Recognition of a lipoyl-binding domain by an antibody Fv

A glutamate in a loop of the target, a lipoyl-binding domain-containing protein, offers its negative charge beside a patch of hydrophobic and small polar residues. The binder facing it is an antibody Fv with a heavy chain (HC) and a light chain (LC). All structures here are computed, and each outcome reflects a prediction model's score for the interface, not a measurement.

Target sequence: MVKEVVMPKLSSTMKEGRIVKWLKKEGEKVQAGEPIVEIEAEKVTTKVEAPVSGTLEKILAPEGSTIPPGQPIALIREE

Starting design: VH: EVQLVESGGGLVQPGKSLKLSCEASGFTFSDHIMHWVRQAPGRGLESVAYISDSGSSTKYADAVKGRFTVSRDNAKNLLFLQMNILKSEDTAMYYCARNRFGLDYWGQGTMVTVSS VL: DIQMTQSPSSLPASLGDRVTINCQASQDIYGSLNWYQQKPGKAPKLLIYYANNLEDGVPSRFSGSGSGRDSSFTISSLESEDIGSYYCQQSLQQPWTFGPGTKLEIK

Folding the sequences together gives this model.
């Protein structure tokens, strides 16, 4: 089963997040709760965690992308 | 007010080179991915080049790969497109565009004509 | 590369008409689809980003929708200032690719 990872809405005022750095590569195994990407929103850098364990199948939002909250940024194939 | 102003277009012969510039103002230029997009007369839009906010990553359309180089000077708010080995099919209006969610601001364009 | 198609290529319409333009990608694009308007002699202008988000300052008569490979763009009531060409664009994968365009004309 494929699970979408979305740009989180970190505050009621957040309009966008920027992809700073992917911490995992496509094809890499990840554990639920493991940081997978670093984002910047409202001048604060934070890490987004994998919602499920599995394989990071596809990165949809490359580094430097500006993404609205709720937009998919990666696909995880759940095992 | 966001402004993007392209310059450097003109008439050139095939095989020659031309360097385009785009001057940005009204926003923090170094925070944005930038694009070059072209449009041949009477035709649709075509992506040409992409450059990351720092300038460390670039991507090119297949048609221009190896011939064109995109670069930026964040201290001077300038975006560049070095076009080498120009061909007649490169004749187009060249736009610089700012990336946010899509290409949210475009310059007026600068016309490049490649003709004998 | 992701190929984009667009229909119709030419769209004659009357003022006040509801008009719809369709766009299809060669693969799923996960909502990474933008719409641009280009008036004659002018640079393109972003109208819709990420399938259904209206860019600031764009009139509410414009809207978009889409999922998977398929997207559509609608003008609820055509105004004379809406004449021009409309392009969809996928923004999932470099190189970003545009549809071939739809020329919107007054009958």
């Amino acid at each position: 089963m494929v699970k979408e990872v979305v740009m989180p809405k970190l505050s009621s005022t957040m309009k966008e997040g920027r992809i700073v750095k992917w911490l995992k590569k496509e094809g890499e195994k990840v554990q639920a709760g493991e940081p997978i990407v670093e984002i910047e929103a409202e001048k604060v850098t934070t890490k987004v965690e994998a919602p499920v364990s599995g394989t990071l199948e596809k990165i949809l939002a490359p580094e430097g992308s500006t993404i609205p909250p709720g937009q998919p940024i990666a696909l995880i194939r759940e095992e | 007010e966001v402004q993007l102003v392209e310059s450097g277009g003109g008439l050139v012969q095939p095989g020659k080179s031309l360097k385009l510039s785009c001057e940005a103002s009204g926003f923090t230029f170094s925070d944005h991915i930038m694009h070059w997009v072209r449009q041949a007369p009477g035709r649709g839009l075509e992506s040409v080049a992409y450059i990351s906010d720092s300038g460390s990553s670039t991507k090119y359309a297949d048609a221009v790969k190896g011939r064109f180089t995109v670069s930026r000077d964040n201290a001077k708010n300038l975006l560049f497109l070095q076009m080498n080995i120009l061909k007649s099919e490169d004749t187009a209006m060249y736009y610089c565009a700012r990336n946010r969610f899509g290409l949210d601001y475009w310059g007026q364009g600068t016309m490049v004509t490649v003709s004998s | 590369d992701i190929q984009m198609t667009q229909s119709p290529s030419s769209l004659p319409a009357s003022l006040g008409d509801r008009v719809t333009i369709n766009c299809q990608a060669s693969q799923d694009i996960y909502g990474s689809l933008n719409w641009y308007q280009q008036k004659p002699g002018k640079a393109p202008k972003l109208l819709i980003y990420y399938a259904n988000n209206l860019e600031d300052g764009v009139p509410s008569r414009f809207s978009g929708s889409g999922s998977g490979r398929d997207s559509s763009f609608t003008i609820s009531s055509l105004e004379s200032e809406d004449i021009g060409s409309y392009y969809c664009q996928q923004s999932l994968q470099q190189p970003w690719t545009f549809g071939p365009g739809t020329k919107l004309e007054i009958k």

Numbering runs sequentially along each chain, not by an antibody scheme, and binder residues carry the prefix HC or LC. The glutamate, target E16, forms a salt bridge with HC R100. Next door, HC F101 lies against target E16, T66, I67 and P68, while HC I33 rests on target G64. LC Y30 covers target L60 and L75 and makes a backbone hydrogen bond to target Q71. LC Y50 meets target P68 and Q71, and LC L92 meets target L60. Each round is compared with the baseline, the best design so far.

The first round makes HC D53E, in CDR-H2, and is inferior by the score. The aspartate only grazes target R18, and the glutamate grazes target G64 instead. The charge is unchanged, and such faint contacts do not explain the decline.

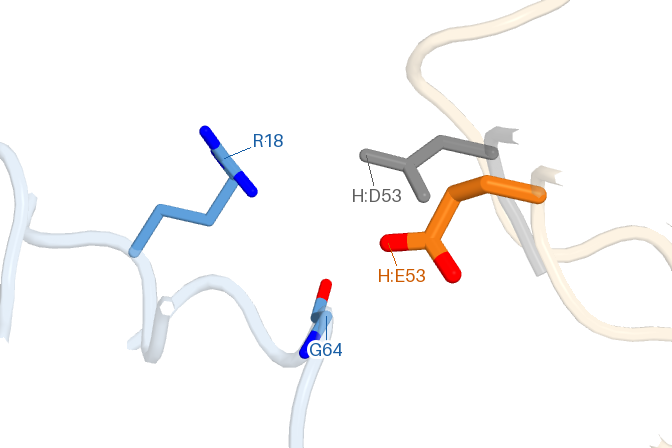
HC D53E with target R18 and G64, showing the old side chain in gray, the new one in orange and the target's residues in blue. Here and below, any dashes link polar atoms that lie close in one sampled model; a bond that most other predictions lack is treated as absent in the text.

HC R100T, in CDR-H3, is far inferior. Arginine reaches target E16 with a long, positively charged side chain, whereas threonine is short and neutral. The variant has no reliable placement on the target, which suggests that the salt bridge helps anchor the complex.

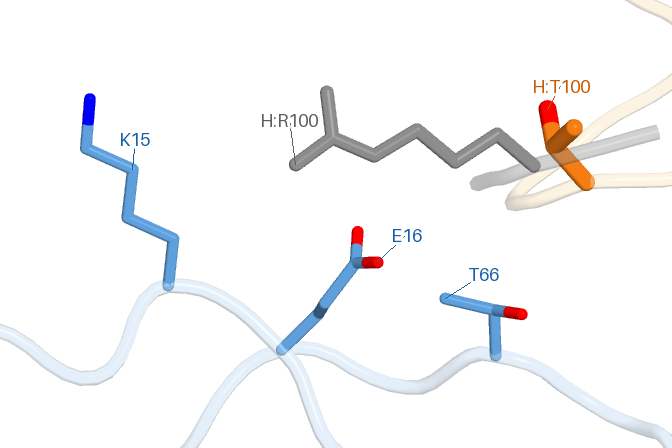
HC R100T with target K15, E16 and T66.

The next round combines HC R100Y + LC Y50W + LC L92K and is far inferior by the score. It removes the charge facing target E16, enlarges the ring against target P68 and Q71, and puts a charge where leucine met the hydrophobic target L60. No dependable pose emerges, and the three effects cannot be separated.

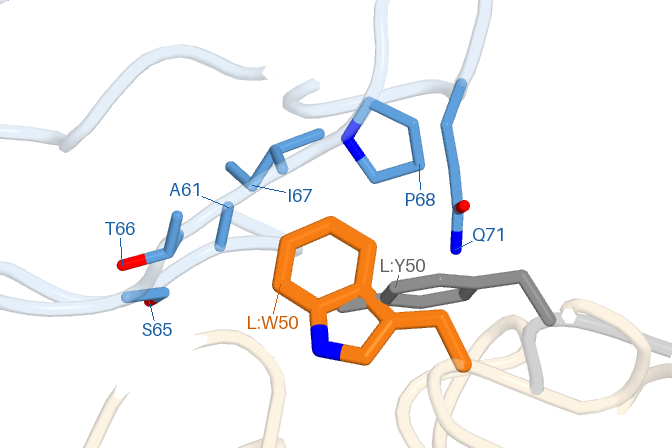
LC Y50W with target I67, P68 and Q71.

With HC F101E + LC Y30V + LC S32H, the design is much inferior to the baseline. Two aromatic contacts are replaced, the phenylalanine over target I67 and P68 and the tyrosine over target L60 and L75. Histidine adds bulk where serine brushed target Q71. A glutamate beside target E16 could also be repelled, but the pose is uncertain and no single cause can be assigned.

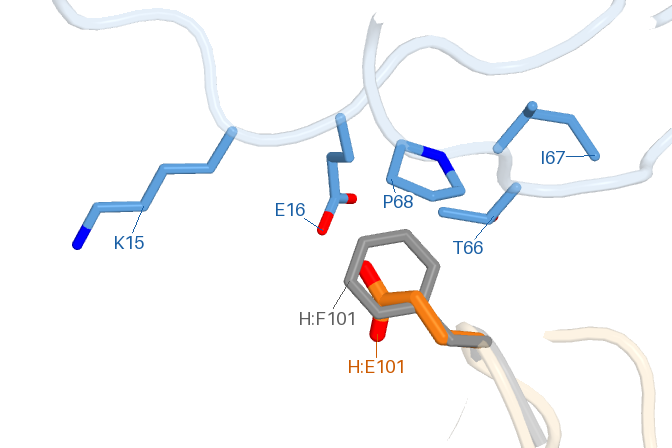
HC F101E laid onto the baseline pose, with target E16, T66, I67 and P68.

HC I33W + HC F101E + LC Y30P likewise proves far inferior, leaving the binding mode unresolved. Tryptophan may be too large for the spot against target G64, and the glutamate again brings charge to a largely nonpolar contact. Proline lacks both the tyrosine's ring and a backbone NH, so it could upset the CDR-L1 contacts with target L60, L75 and Q71.

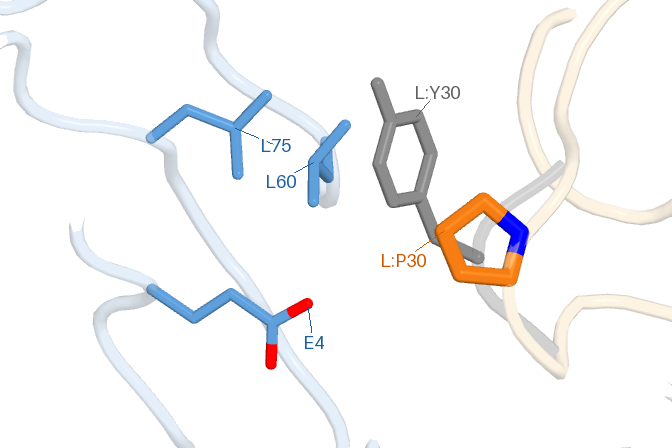
LC Y30P laid onto the baseline pose, with target E4, L60 and L75.

LC S32R, in CDR-L1, comes out about level by the score. Where serine made only slight contact with target Q71, arginine hydrogen-bonds to the backbone of target L60 and P72. Meanwhile LC Y30 loses its backbone bond to target Q71, so gain and loss may cancel. The starting design remains the baseline.

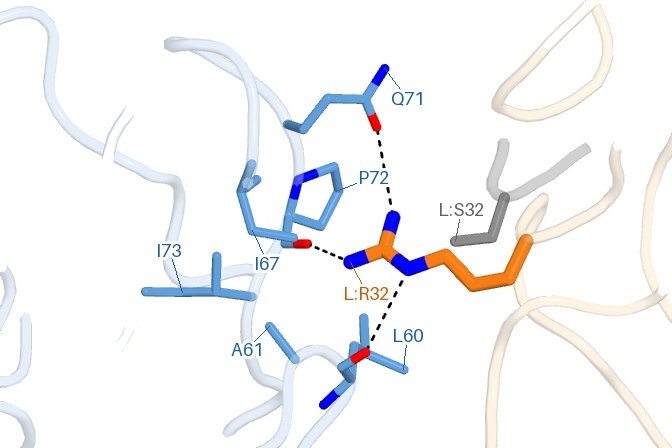
LC S32R with target L60, Q71 and P72.

The score rates LC G31R + LC Y50I + LC L92Q far inferior. A large cation replaces a glycine at the edge of target Q71, the CDR-L2 ring on target P68 disappears, and the CDR-L3 leucine on target L60 turns polar. Thinner hydrophobic packing is a plausible cause, though there is no trustworthy pose in which to check it.

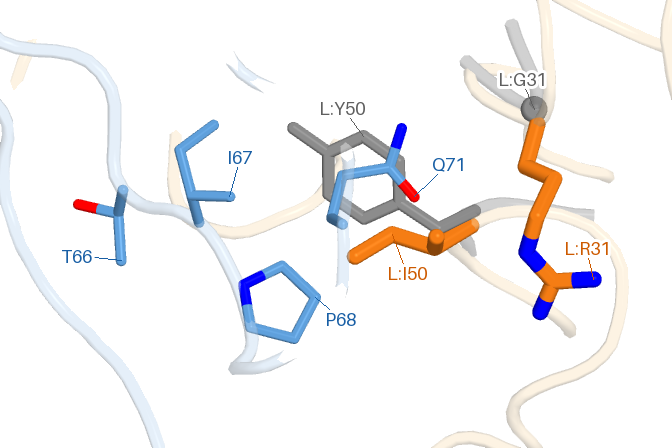
LC Y50I + LC G31R laid onto the baseline pose, with target T66, I67, P68 and Q71.

HC D53Y is inferior. It exchanges the small acid near target R18 for a neutral aromatic, and the complex becomes uncertain. Since glutamate also fared worse here, the position may prefer a short side chain, for reasons the contacts leave unclear.

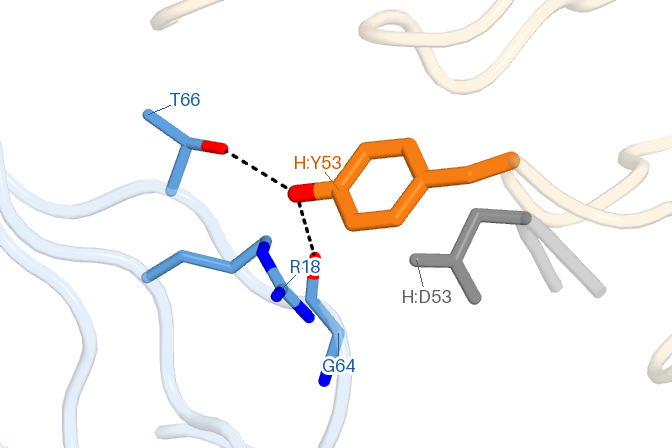
HC D53Y with target R18, G64 and T66.

HC F101L is superior by the score and becomes the baseline. Leucine keeps all the phenylalanine's packing partners, target E16, T66, I67 and P68, and gains a backbone hydrogen bond to target T66. LC S32 also acquires a hydrogen bond to target Q71. The smaller hydrophobic side chain probably lets the two surfaces settle into better hydrogen-bonding geometry.

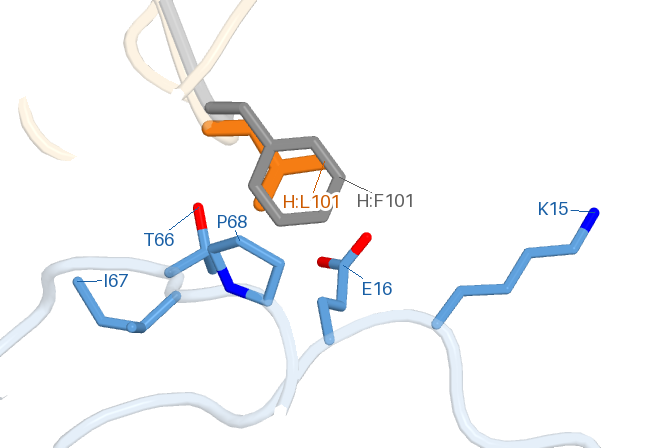
HC F101L with target E16, T66, I67 and P68.

Against this baseline, LC S32L is far inferior. Leucine cannot make the serine's hydrogen bond to target Q71, and the model no longer settles on a pose. Size alone is an incomplete explanation, since arginine was tolerated on the earlier baseline. A branched, nonpolar group may fit poorly where a flexible chain can reach polar partners.

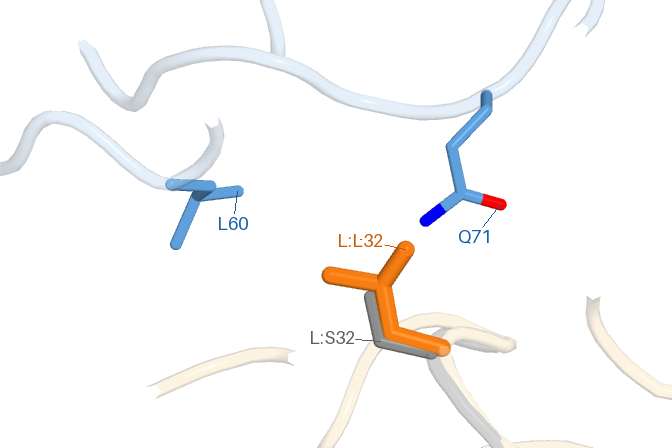
LC S32L laid onto the baseline pose, with target L60 and Q71.

A round with HC D53E + LC Y30T + LC G31H gives a far inferior design of uncertain placement. Threonine is too short to span target L60, P72 and L75 as the tyrosine does, and histidine may crowd target Q71. HC D53E was already unfavorable alone, so the LC changes need not account for the whole loss.

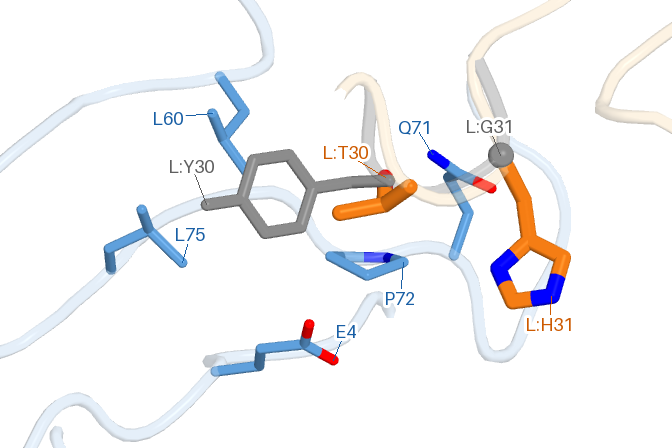
LC Y30T + LC G31H laid onto the baseline pose, with target L60, Q71, P72 and L75.

HC S52L, in CDR-H2, is superior and is carried forward. The serine has no consistent partner on the target, and the leucine just reaches target E63. It might fill space at the rim or steady its own loop, but so light a contact does not establish why.

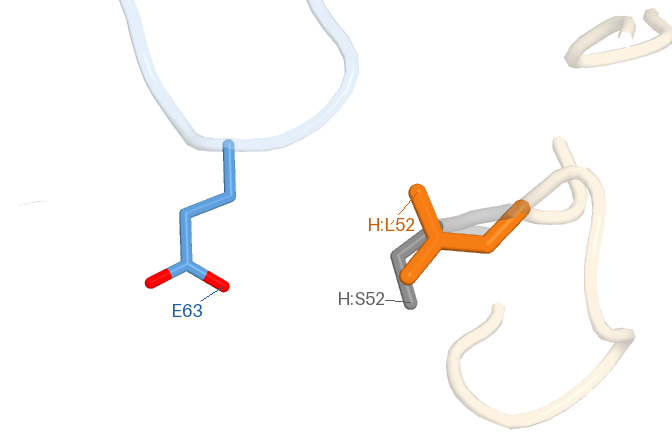
HC S52L with target E63.

For HC R100F, the result is far inferior by the score. In the baseline, the arginine both lies against target E16 and pairs with its charge. Phenylalanine offers bulk without charge, and a convincing pose is lost. Together with the threonine result, this points to a need for the ion pair.

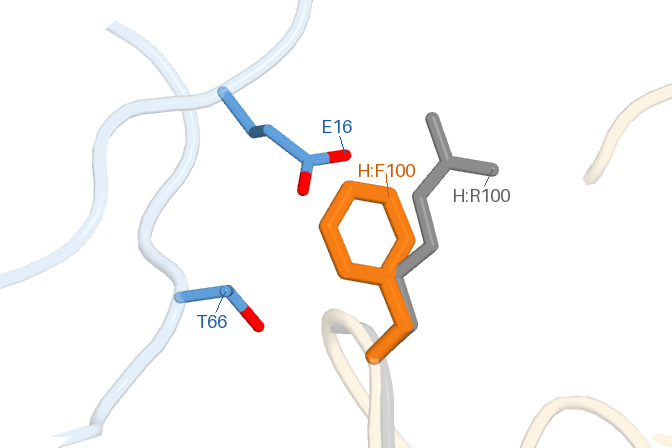
HC R100F laid onto the baseline pose, with target E16 and T66.

The combination HC N99E + LC I29L + LC S32A is superior by the score, and all three changes enter the baseline. The CDR-H3 glutamate brushes target S65 as well as the T66 that asparagine touched, while LC position 29 has no regular target contact before or after. Alanine gives up the serine's hydrogen bond to target Q71, and LC Y50 loses one to the backbone of target T66. These contacts do not explain the gain, and no one change can take the credit. The bond from LC S32 is evidently dispensable in this setting.

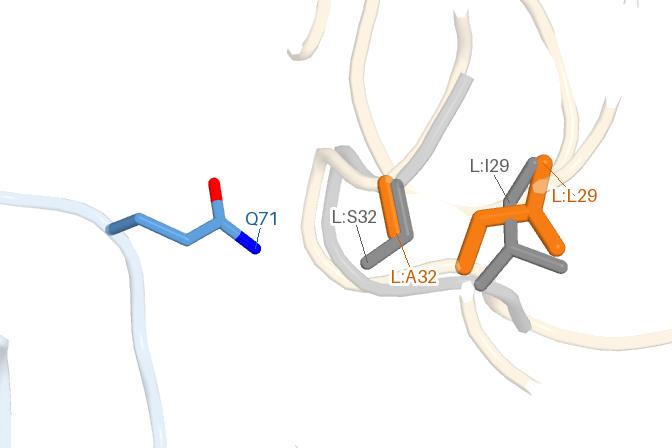
LC S32A + LC I29L with target Q71.

HC I33L + HC L101Y + LC L92I is far inferior. The two swaps between leucine and isoleucine keep their contacts with target G64 and L60. The tyrosine retains most of the leucine's packing and hydrogen-bonds to target E16 and the backbone of target K15, but the backbone bond to target T66 is gone. HC R100 also stops packing against target E16, as does LC Y49 against target P68. The larger ring may displace its neighbors, consistent with leucine's advantage over phenylalanine, although it is not tested alone.

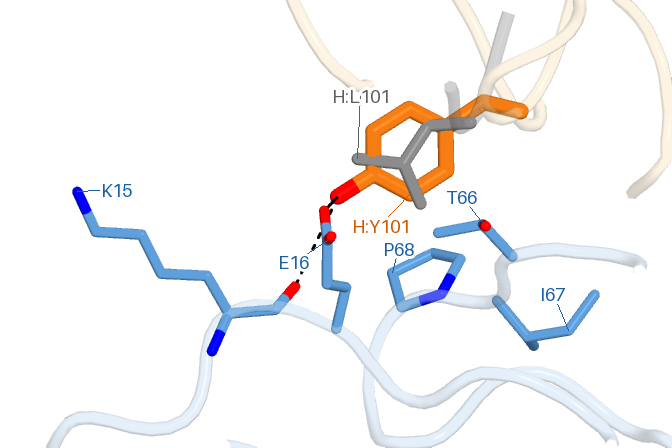
HC L101Y with target K15, E16, T66, I67 and P68.

The best design overall carries HC S52L + HC N99E + HC F101L + LC I29L + LC S32A. It is far superior to the start by the score, and its interface is predicted with confidence.

Final design: VH: EVQLVESGGGLVQPGKSLKLSCEASGFTFSDHIMHWVRQAPGRGLESVAYILDSGSSTKYADAVKGRFTVSRDNAKNLLFLQMNILKSEDTAMYYCARERLGLDYWGQGTMVTVSS VL: DIQMTQSPSSLPASLGDRVTINCQASQDLYGALNWYQQKPGKAPKLLIYYANNLEDGVPSRFSGSGSGRDSSFTISSLESEDIGSYYCQQSLQQPWTFGPGTKLEIK

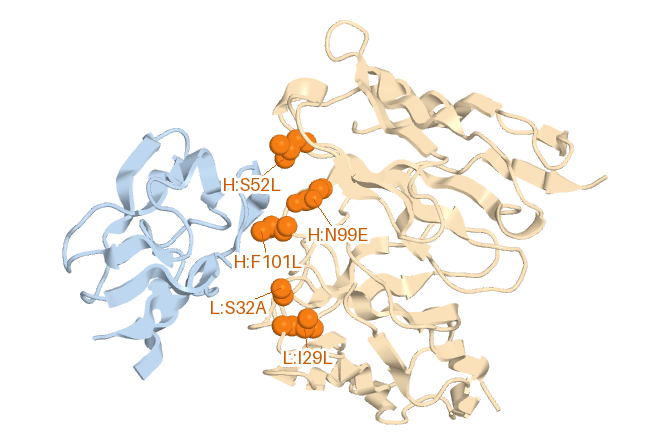
The whole final complex, with the target in pale blue, the binder in pale orange and the side chains that differ from the start as orange spheres.

For this target, the predictions favor arginine at HC 100 to pair with target E16, and leucine at HC 101 to cover target T66, I67 and P68 while allowing a backbone hydrogen bond. They favor keeping LC Y30 over target L60, P72 and L75, LC Y50 over target I67, P68 and Q71, LC L92 on target L60, and HC I33 on target G64, though these four were changed only in combinations. In the final model, target K15 also lies against LC Y49 and forms salt bridges with LC E55 and D56, contacts that no round changes directly.

At the rim, the preferred residues are leucine at HC 52, aspartate at HC 53 and a small side chain at LC 32, with alanine supported only alongside HC E99 and LC L29. The predictions argue against a neutral residue at HC 100, a larger one at HC 53 and leucine at LC 32. Less directly, they discourage charge or added bulk at HC 101 and loss of the LC tyrosines. Extra hydrogen bonds bring no predicted benefit in the variants where established contacts are lost alongside them.